# Nanobody design against a bacterial DUF4298 protein

The target is a bacterial DUF4298 domain-containing protein.

Target sequence, possibly a single domain: MKATLTIEEFPIIRDALKREMALLEAKLQLIKEEVNGFEKRFNMSSSKFIQDFEQGILGDDQAFFEWWGLVRGAIKLEEKMSKIKAVLSS

Starting nanobody, numbered sequentially along the chain: QVQLQESGGGLVQAGGSLRLSCAVSGSIFRTYVIGWYRQAPGKQREFVASIRDDGNTNYRDSVKGRFTISRDNAKNTVYLQMNSLKPEDTAVYYCNAHKIGGSITAPPEDYWGQGTQVTVSS

Here is the predicted structure of the unmutated complex.
Amino acid sequence: MKATLTIEEFPIIRDALKREMALLEAKLQLIKEEVNGFEKRFNMSSSKFIQDFEQGILGDDQAFFEWWGLVRGAIKLEEKMSKIKAVLSS
Amino acid sequence: QVQLQESGGGLVQAGGSLRLSCAVSGSIFRTYVIGWYRQAPGKQREFVASIRDDGNTNYRDSVKGRFTISRDNAKNTVYLQMNSLKPEDTAVYYCNAHKIGGSITAPPEDYWGQGTQVTVSS
Repeated sequence: MKATLTIEEFPIIRDALKREMALLEAKLQLIKEEVNGFEKRFNMSSSKFIQDFEQGILGDDQAFFEWWGLVRGAIKLEEKMSKIKAVLSS
Repeated sequence: QVQLQESGGGLVQAGGSLRLSCAVSGSIFRTYVIGWYRQAPGKQREFVASIRDDGNTNYRDSVKGRFTISRDNAKNTVYLQMNSLKPEDTAVYYCNAHKIGGSITAPPEDYWGQGTQVTVSS
């Protein structure tokens, strides 16, 4: 048997989710700033970069591994944020 | 409507030169990064060179010093000048256009030409 949340606890959970969203947005912004540097350096959007890099098209520059990690991290952050937004709007 | 039309491929002896052209729809010429990729038989496609609207260029290390990408804004055309050609440069060369910026997670918006064959004999 699972415990059910009372009406009193619903605003606490919503506020916690809003705080988590704010932290994720700040983290994503920092990632976007670093990613913009790579996009300028290599004349490539990050969405094209991830596609081409994972297919082996670009070669093995060490900068590409750093860029790849940032892009994959951003994708995961945006997926988590999308789930939180869906909960908050329900 | 977006179109990319390559031309200038052919057969050339090792050490020779070719210039490839890519005619680009005016709707994307000024806002997209235009570049060249190549694919040899039985091998993966690989990046060759790209040029931005401000003239900034990028090259695969193996072609630096031999290949030059350039643009003619009046003709909406991008060129790849290939000098000191080697048999390993033999491939189908594709023109590509893609947009920089926007969402990290959205699929890339890019366009490809039909390709032009470059064959370098030994």

All structures and outcomes here come from computational prediction of the interface, not from measurement.

## 1. H98Q

What happens when H98Q replaces a histidine in the binder's CDR3 loop with glutamine? The change is predicted to be deleterious. H98 rests against target M44 and K48, so its ring may help seat the loop, but the variant cannot be placed reliably enough to tell. The starting design stays.

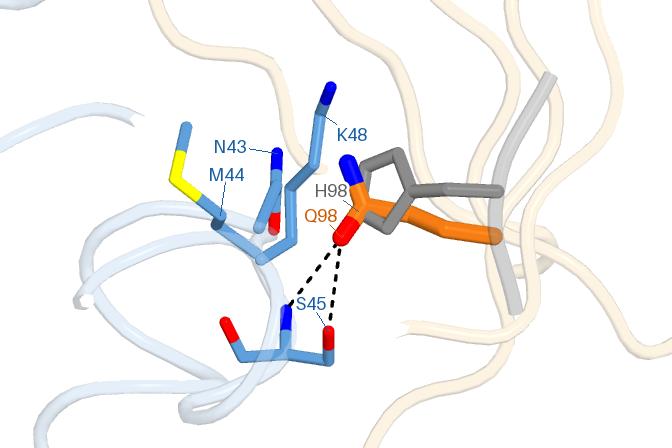
H98Q, with the old side chain gray, the new one orange, and target N43, M44, S45 and K48 blue. These views use one predicted model apiece and draw its polar contacts as dashes; some don't hold up in repeat predictions, and the text doesn't count them.

## 2. R52W and I104L

How does the binder fare with R52W in CDR2 and I104L in CDR3? It scores below the starting design. Originally, binder R52 grazes target K40 and N43, while I104 lies against target K32, V35, S46 and A74. The variant's binding position is uncertain, and neither change can be blamed alone.

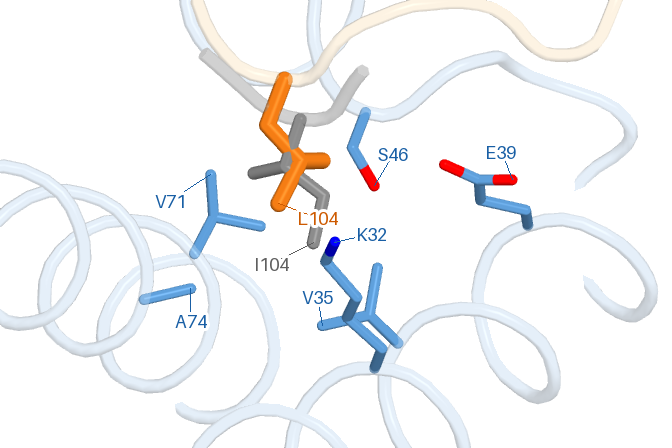
I104L among target K32, V35, S46 and A74.

## 3. T105F

What does T105F do by trading a small polar CDR3 side chain for an aromatic ring? The modelled interaction gets stronger, and this becomes the best design so far.

Threonine touches target I75 and E78 and hydrogen-bonds to E78. Phenylalanine gives up the bond, keeps both neighbours and also reaches target L28 and A74. Covering this largely nonpolar helical surface probably outweighs both the lost bond and binder I104's lost packing against target V35 and A74.

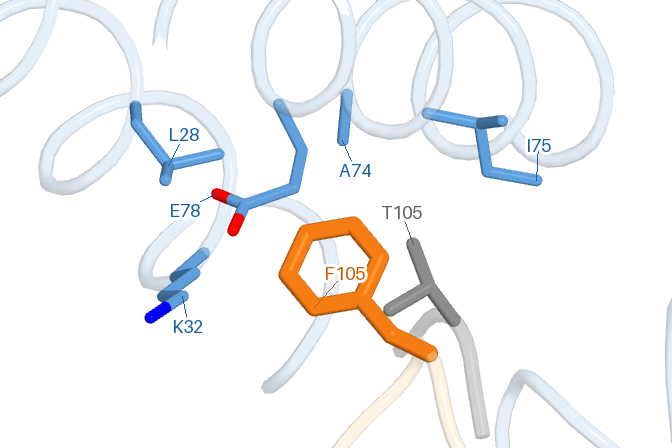
T105F beside target L28, A74, I75 and E78.

## 4. T57S

Does removing a methyl group in CDR2 with T57S matter? The change is predicted to be neutral and is not kept. Either residue only brushes target N43, so the methyl probably contributes little. Binder Y37 loses its packing against target K48 at no evident cost.

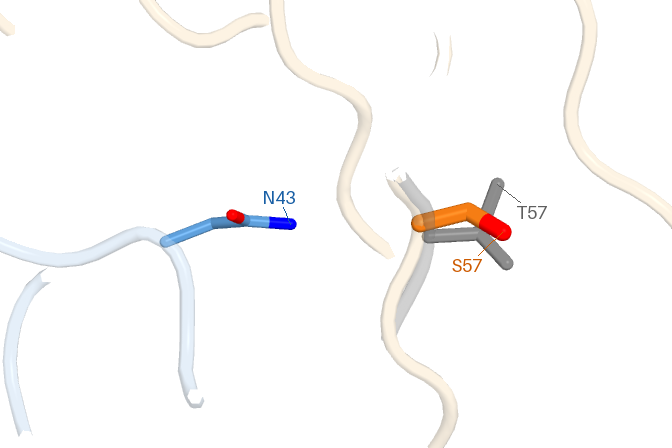
T57S near target N43.

## 5. R52K

Can lysine stand in for arginine in CDR2, as R52K? The variant scores level with the best design so far, and R52 stays. Both long, positive side chains lie against target N43, suggesting that this contact does not require arginine's branched tip.

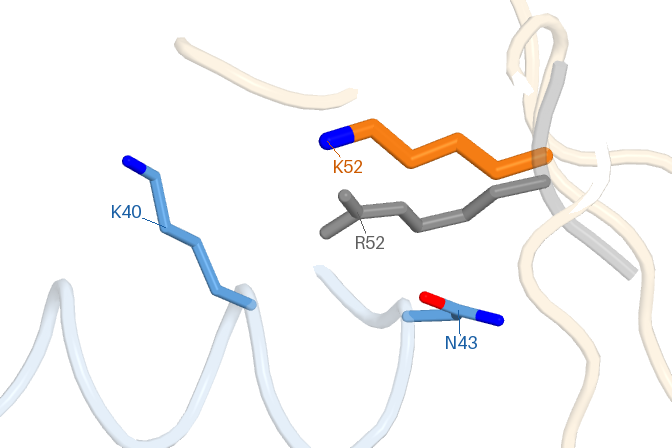
R52K with target K40 and N43.

## 6. G101L

What follows when G101L gives a CDR3 glycine a side chain? The modelled interaction is about the same, so glycine remains. Glycine skims target E39, and leucine only skims E39 and S45. Shifts elsewhere may cancel out: binder I104 regains target V35, while binder Y37 loses packing with target K48 and binder H98 loses a hydrogen bond to the target's S45 backbone.

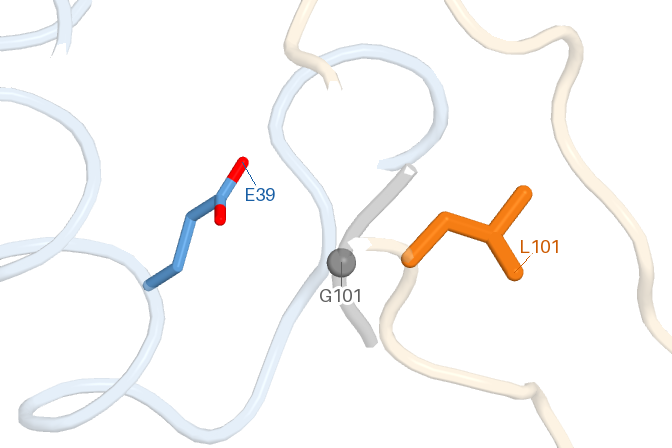
G101L near target E39.

## 7. I51A and F105Y

How does I51A in CDR2 combine with F105Y in CDR3? The pair comes out behind in the prediction. Binder position 51 hardly meets target N43 either way. Tyrosine keeps target I75 and E78 and hydrogen-bonds to E78, but loses L28 and A74. Its hydroxyl may draw the ring off the nonpolar patch, though I51A could also contribute.

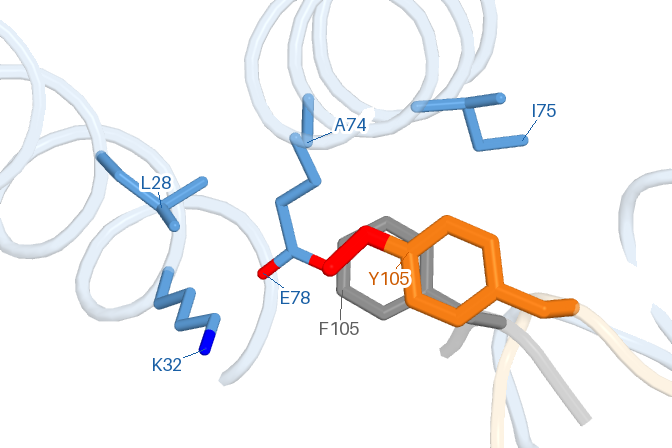
F105Y with target L28, A74, I75 and E78.

## 8. D110Y

What if D110Y exchanges a CDR3 acid for an aromatic residue? The modelled interaction gets weaker. Aspartate forms a salt bridge with target K48, whereas tyrosine leans on target K48 and Q51 and hydrogen-bonds to Q51. Binder Y37 also stops packing against K48. The new contacts apparently cannot replace the pairing of opposite charges.

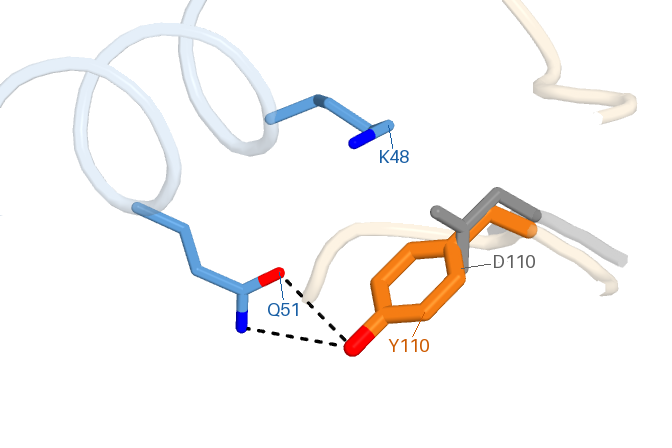
D110Y beside target K48 and Q51.

## 9. S50L and P107H

Where do S50L in CDR2 and P107H in CDR3 leave the binder? It scores below the best design so far.

Serine lightly touches target F42 and N43, while leucine presses against N43. Binder N56 loses its hydrogen bonds to that residue, and binder N58 gains one. Histidine gives up proline's faint contact with target S47 and finds no stable partner. Disturbed bonding around N43 is a plausible cause, but the changes are not tested separately.

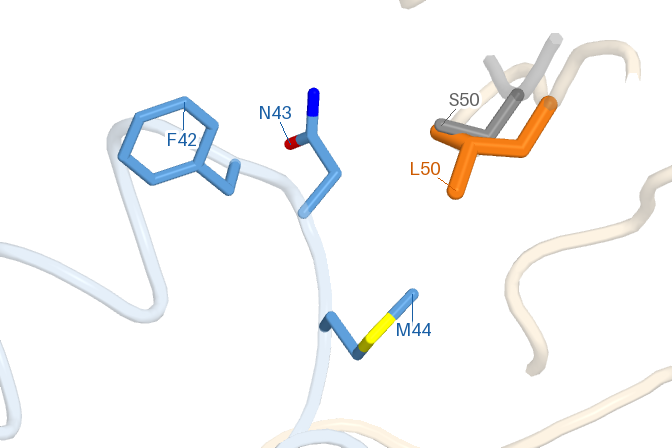
S50L beside target F42, N43 and M44.

## 10. P108T

How does CDR3 respond when P108T puts threonine in place of proline? The prediction puts this variant behind. Proline sits against target S47, K48 and Q51. Threonine still packs against S47 and K48, and hydrogen-bonds to Q51 and the S47 backbone. Polar groups must shed water to form such bonds, so these may not repay the loss of proline's nonpolar fit.

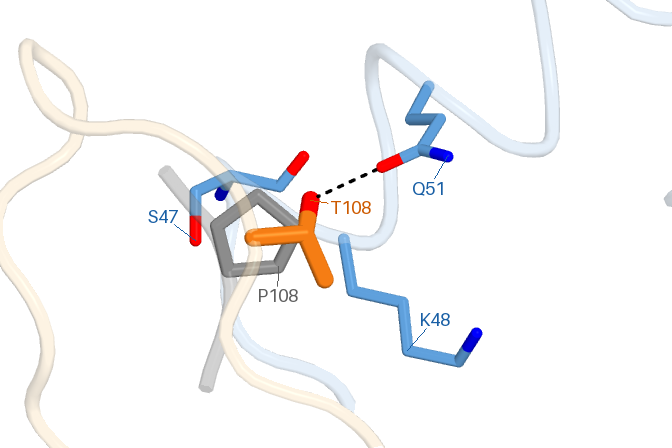
P108T with target S47, K48 and Q51.

## 11. H98D

What does a negative charge in CDR3 bring through H98D? The change is predicted to be deleterious. Aspartate keeps contact with target K48 and the S45 backbone and engages S45 further, but loses histidine's packing against M44 and its bond to the N43 backbone.

Elsewhere, binder S50 and G101 gain hydrogen bonds, but binder Y37 loses its bonds to target K48 and D52 and its contact with I57. Binder R45 also nears the like-charged target K48. The cost may therefore be spread across the interface.

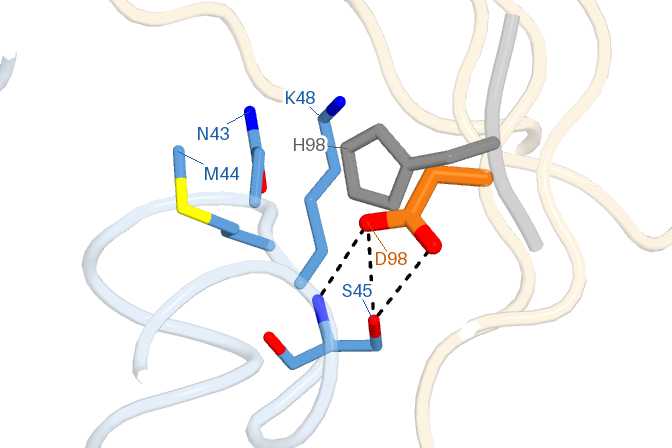
H98D among target N43, M44, S45 and K48.

## 12. P108Q

What about a longer side chain in CDR3, with P108Q? The modelled interaction gets much weaker. Proline's packing against target S47, K48 and Q51 disappears, leaving a hydrogen bond from the binder backbone to S47. Although binder F105 gains contact with target K32, flexible, polar glutamine seems poorly suited to this site.

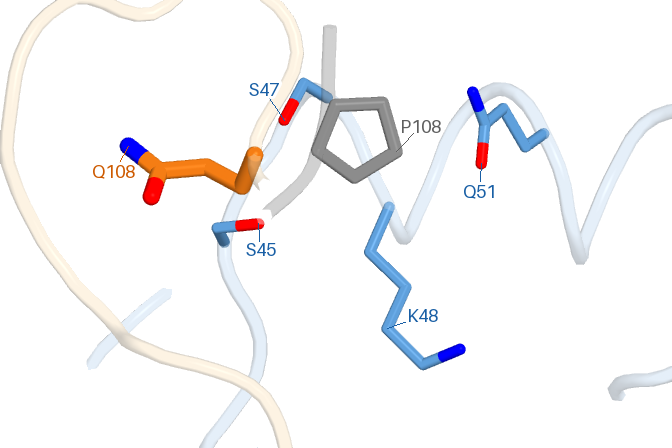
P108Q near target S47, K48 and Q51.

## 13. R52E

What happens when R52E reverses a charge in CDR2? The variant scores far below the best design so far. Arginine lies against target N43, but the glutamate variant has no dependable placement from which to read contacts. Since lysine is tolerated, a preference for positive charge is a reasonable inference.

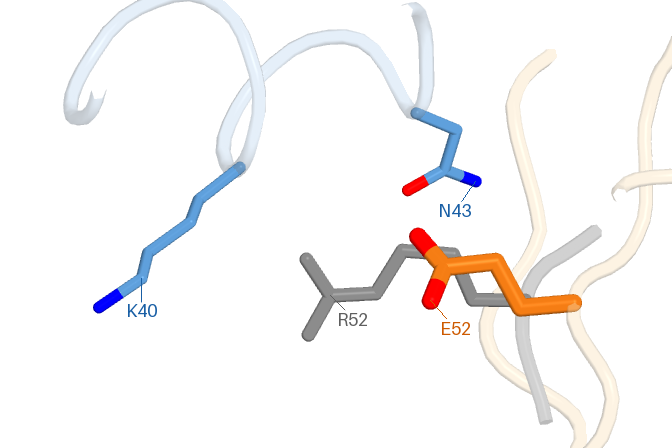
R52E with target K40 and N43.

## 14. N58D and F105Y

How does N58D in CDR2 fare alongside F105Y in CDR3? Together they are predicted to be strongly deleterious. Binder N58 rests on target F42, whereas aspartate only grazes F42 and N43. Tyrosine again bonds to target E78 and loses L28 and A74. Reduced packing at both sites may explain the result, in unknown shares.

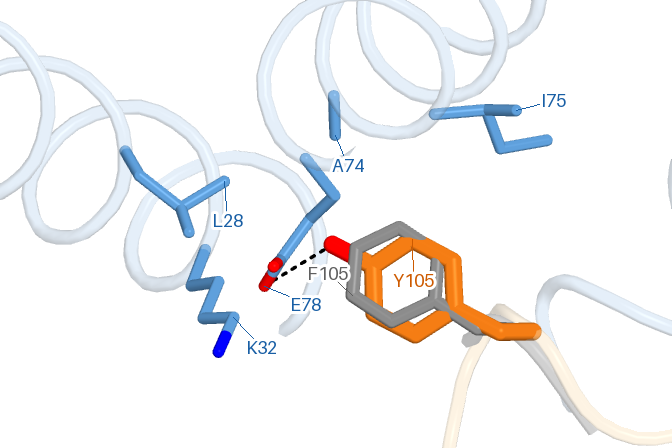
F105Y beside target L28, A74, I75 and E78.

## 15. F105V and P107L

What comes of two aliphatic replacements in CDR3, F105V and P107L? The variant falls far behind in the prediction. Valine retains target I75 and E78 but misses L28 and A74, and leucine, like proline, scarcely meets target S47. Binder I104 gains target V71 and A74. Losing the ring's reach is a likely cost, though removing proline may also alter the loop.

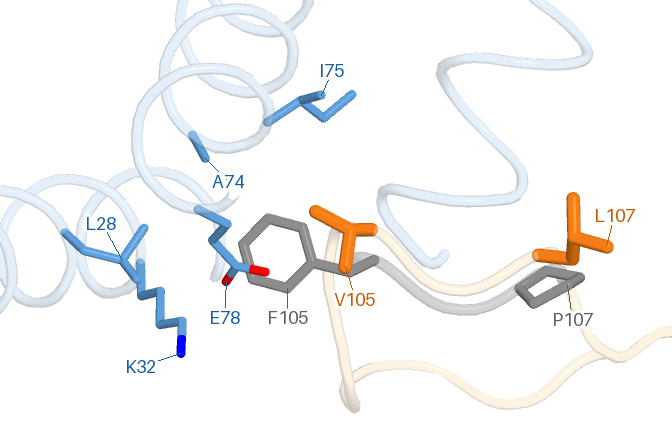
F105V and P107L, with target L28, A74, I75 and E78.

## 16. I100M

Does an unbranched CDR3 side chain, from I100M, make a difference? The change is predicted to be beneficial and joins T105F in the best design so far. Methionine keeps isoleucine's contacts with target N43 and M44 and extends to E39. Its length and flexibility probably let it cover more surface, even as binder Y37 loses packing with target K48.

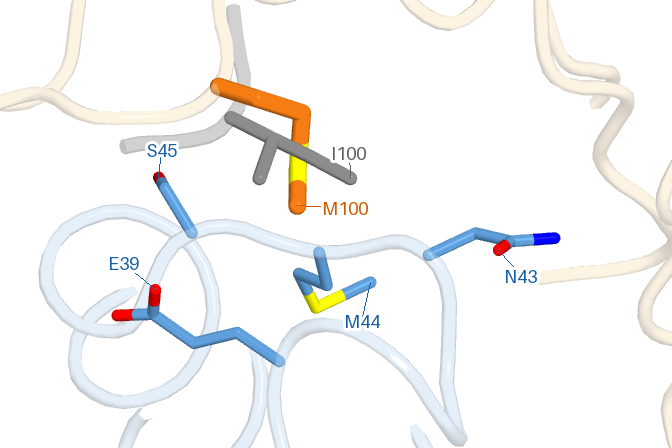
I100M beside target E39, N43 and M44.

## 17. P108V

Can valine take proline's place in CDR3, as P108V? The prediction is essentially unchanged, and proline is retained. Valine fits against the same target residues, S47, K48 and Q51. Binder Y37 regains K48, and the binder's A106 backbone bonds to S47. Set beside threonine and glutamine, this suggests that compact nonpolar shape matters more than proline's ring itself.

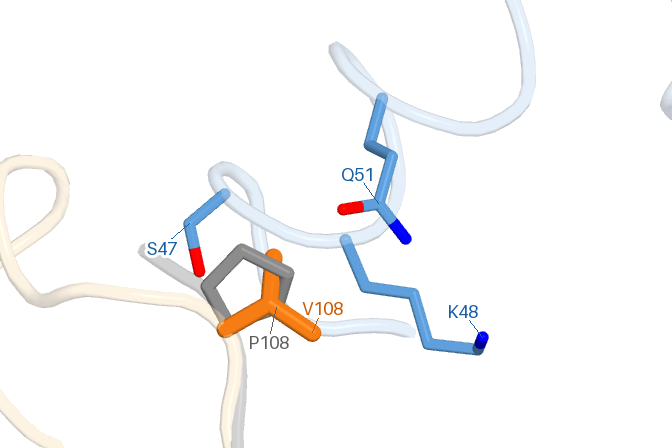
P108V with target S47, K48 and Q51.

## 18. S50N and N58F

What do S50N and N58F do together in CDR2? The variant scores above the best design so far, and both changes are carried forward.

Where serine made only glancing contact, N50 lies against target N43 and hydrogen-bonds to its side chain and to the F42 and N43 backbone. F58 gives up asparagine's bond to the target's R41 backbone, keeps target F42 and adds F64. Both the polar network and the aromatic packing may help, but neither is isolated.

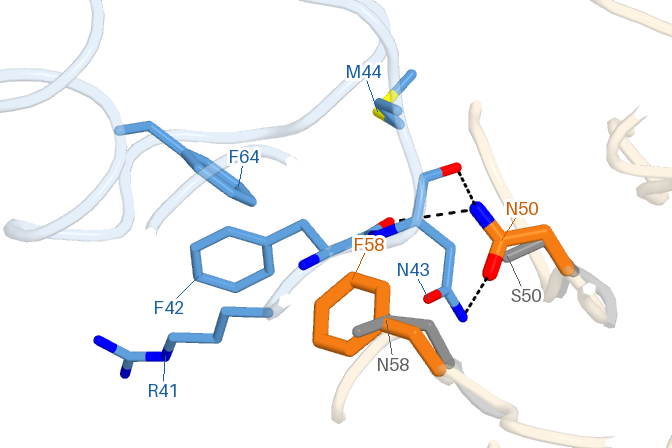
S50N and N58F among target R41, F42, N43 and F64.

## 19. N50E

What if N50E turns that CDR2 amide into a longer acid? The modelled interaction becomes far weaker, so N50 stays. Glutamate still touches target N43 but loses asparagine's hydrogen bonds. Binder R52 and H98 also lose bonds to the target backbone at K40 and S45, although binder Y37 gains one to target K48. A carboxylate cannot donate hydrogen bonds to backbone carbonyls, which may explain the poor fit.

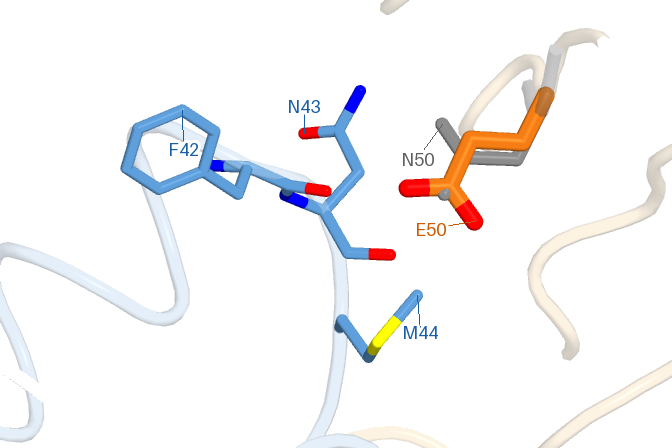
N50E beside target F42, N43 and M44.

## What the predictions favor

The best design overall carries S50N, N58F, I100M and T105F. It comes out far ahead of the start in the prediction, with a confidently modelled interface.

Final sequence: QVQLQESGGGLVQAGGSLRLSCAVSGSIFRTYVIGWYRQAPGKQREFVANIRDDGNTFYRDSVKGRFTISRDNAKNTVYLQMNSLKPEDTAVYYCNAHKMGGSIFAPPEDYWGQGTQVTVSS

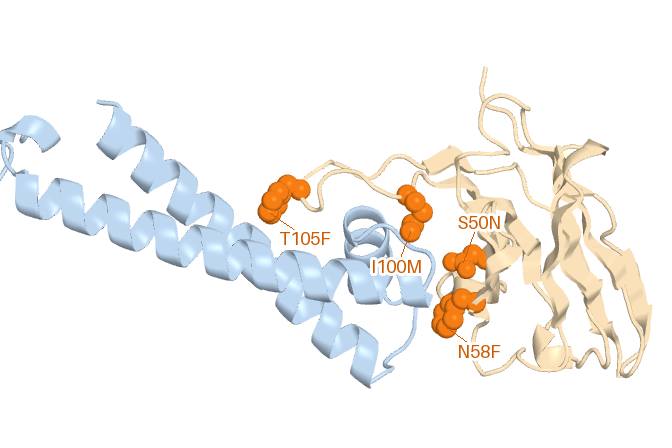
The final complex, with the target pale blue, the binder pale orange and side chains that differ from the start as orange spheres.

In CDR3, the predictions favor phenylalanine at 105 over target L28, A74, I75 and E78, and methionine at 100 across target E39, N43 and M44. Around target K48, they favor binder H98, a compact nonpolar proline or valine at 108, and the salt bridge from D110.

In CDR2, they favor N50 bonding to target F42 and N43, paired with F58 against target F42 and F64, plus a positive residue at 52. Binder framework residues Y37, Q44 and F47 contact the target between D52 and L58, though none is varied. The changes at lightly engaged binder positions 57 and 101 make little difference.

The predictions disfavor acids at binder positions 50, 52 and 98, polar side chains at 108, and loss of the charge at 110. Tyrosine and valine at 105 also look unpromising, though both appear only alongside other changes. Above all, they argue against giving up close packing or a salt bridge just to gain a hydrogen bond.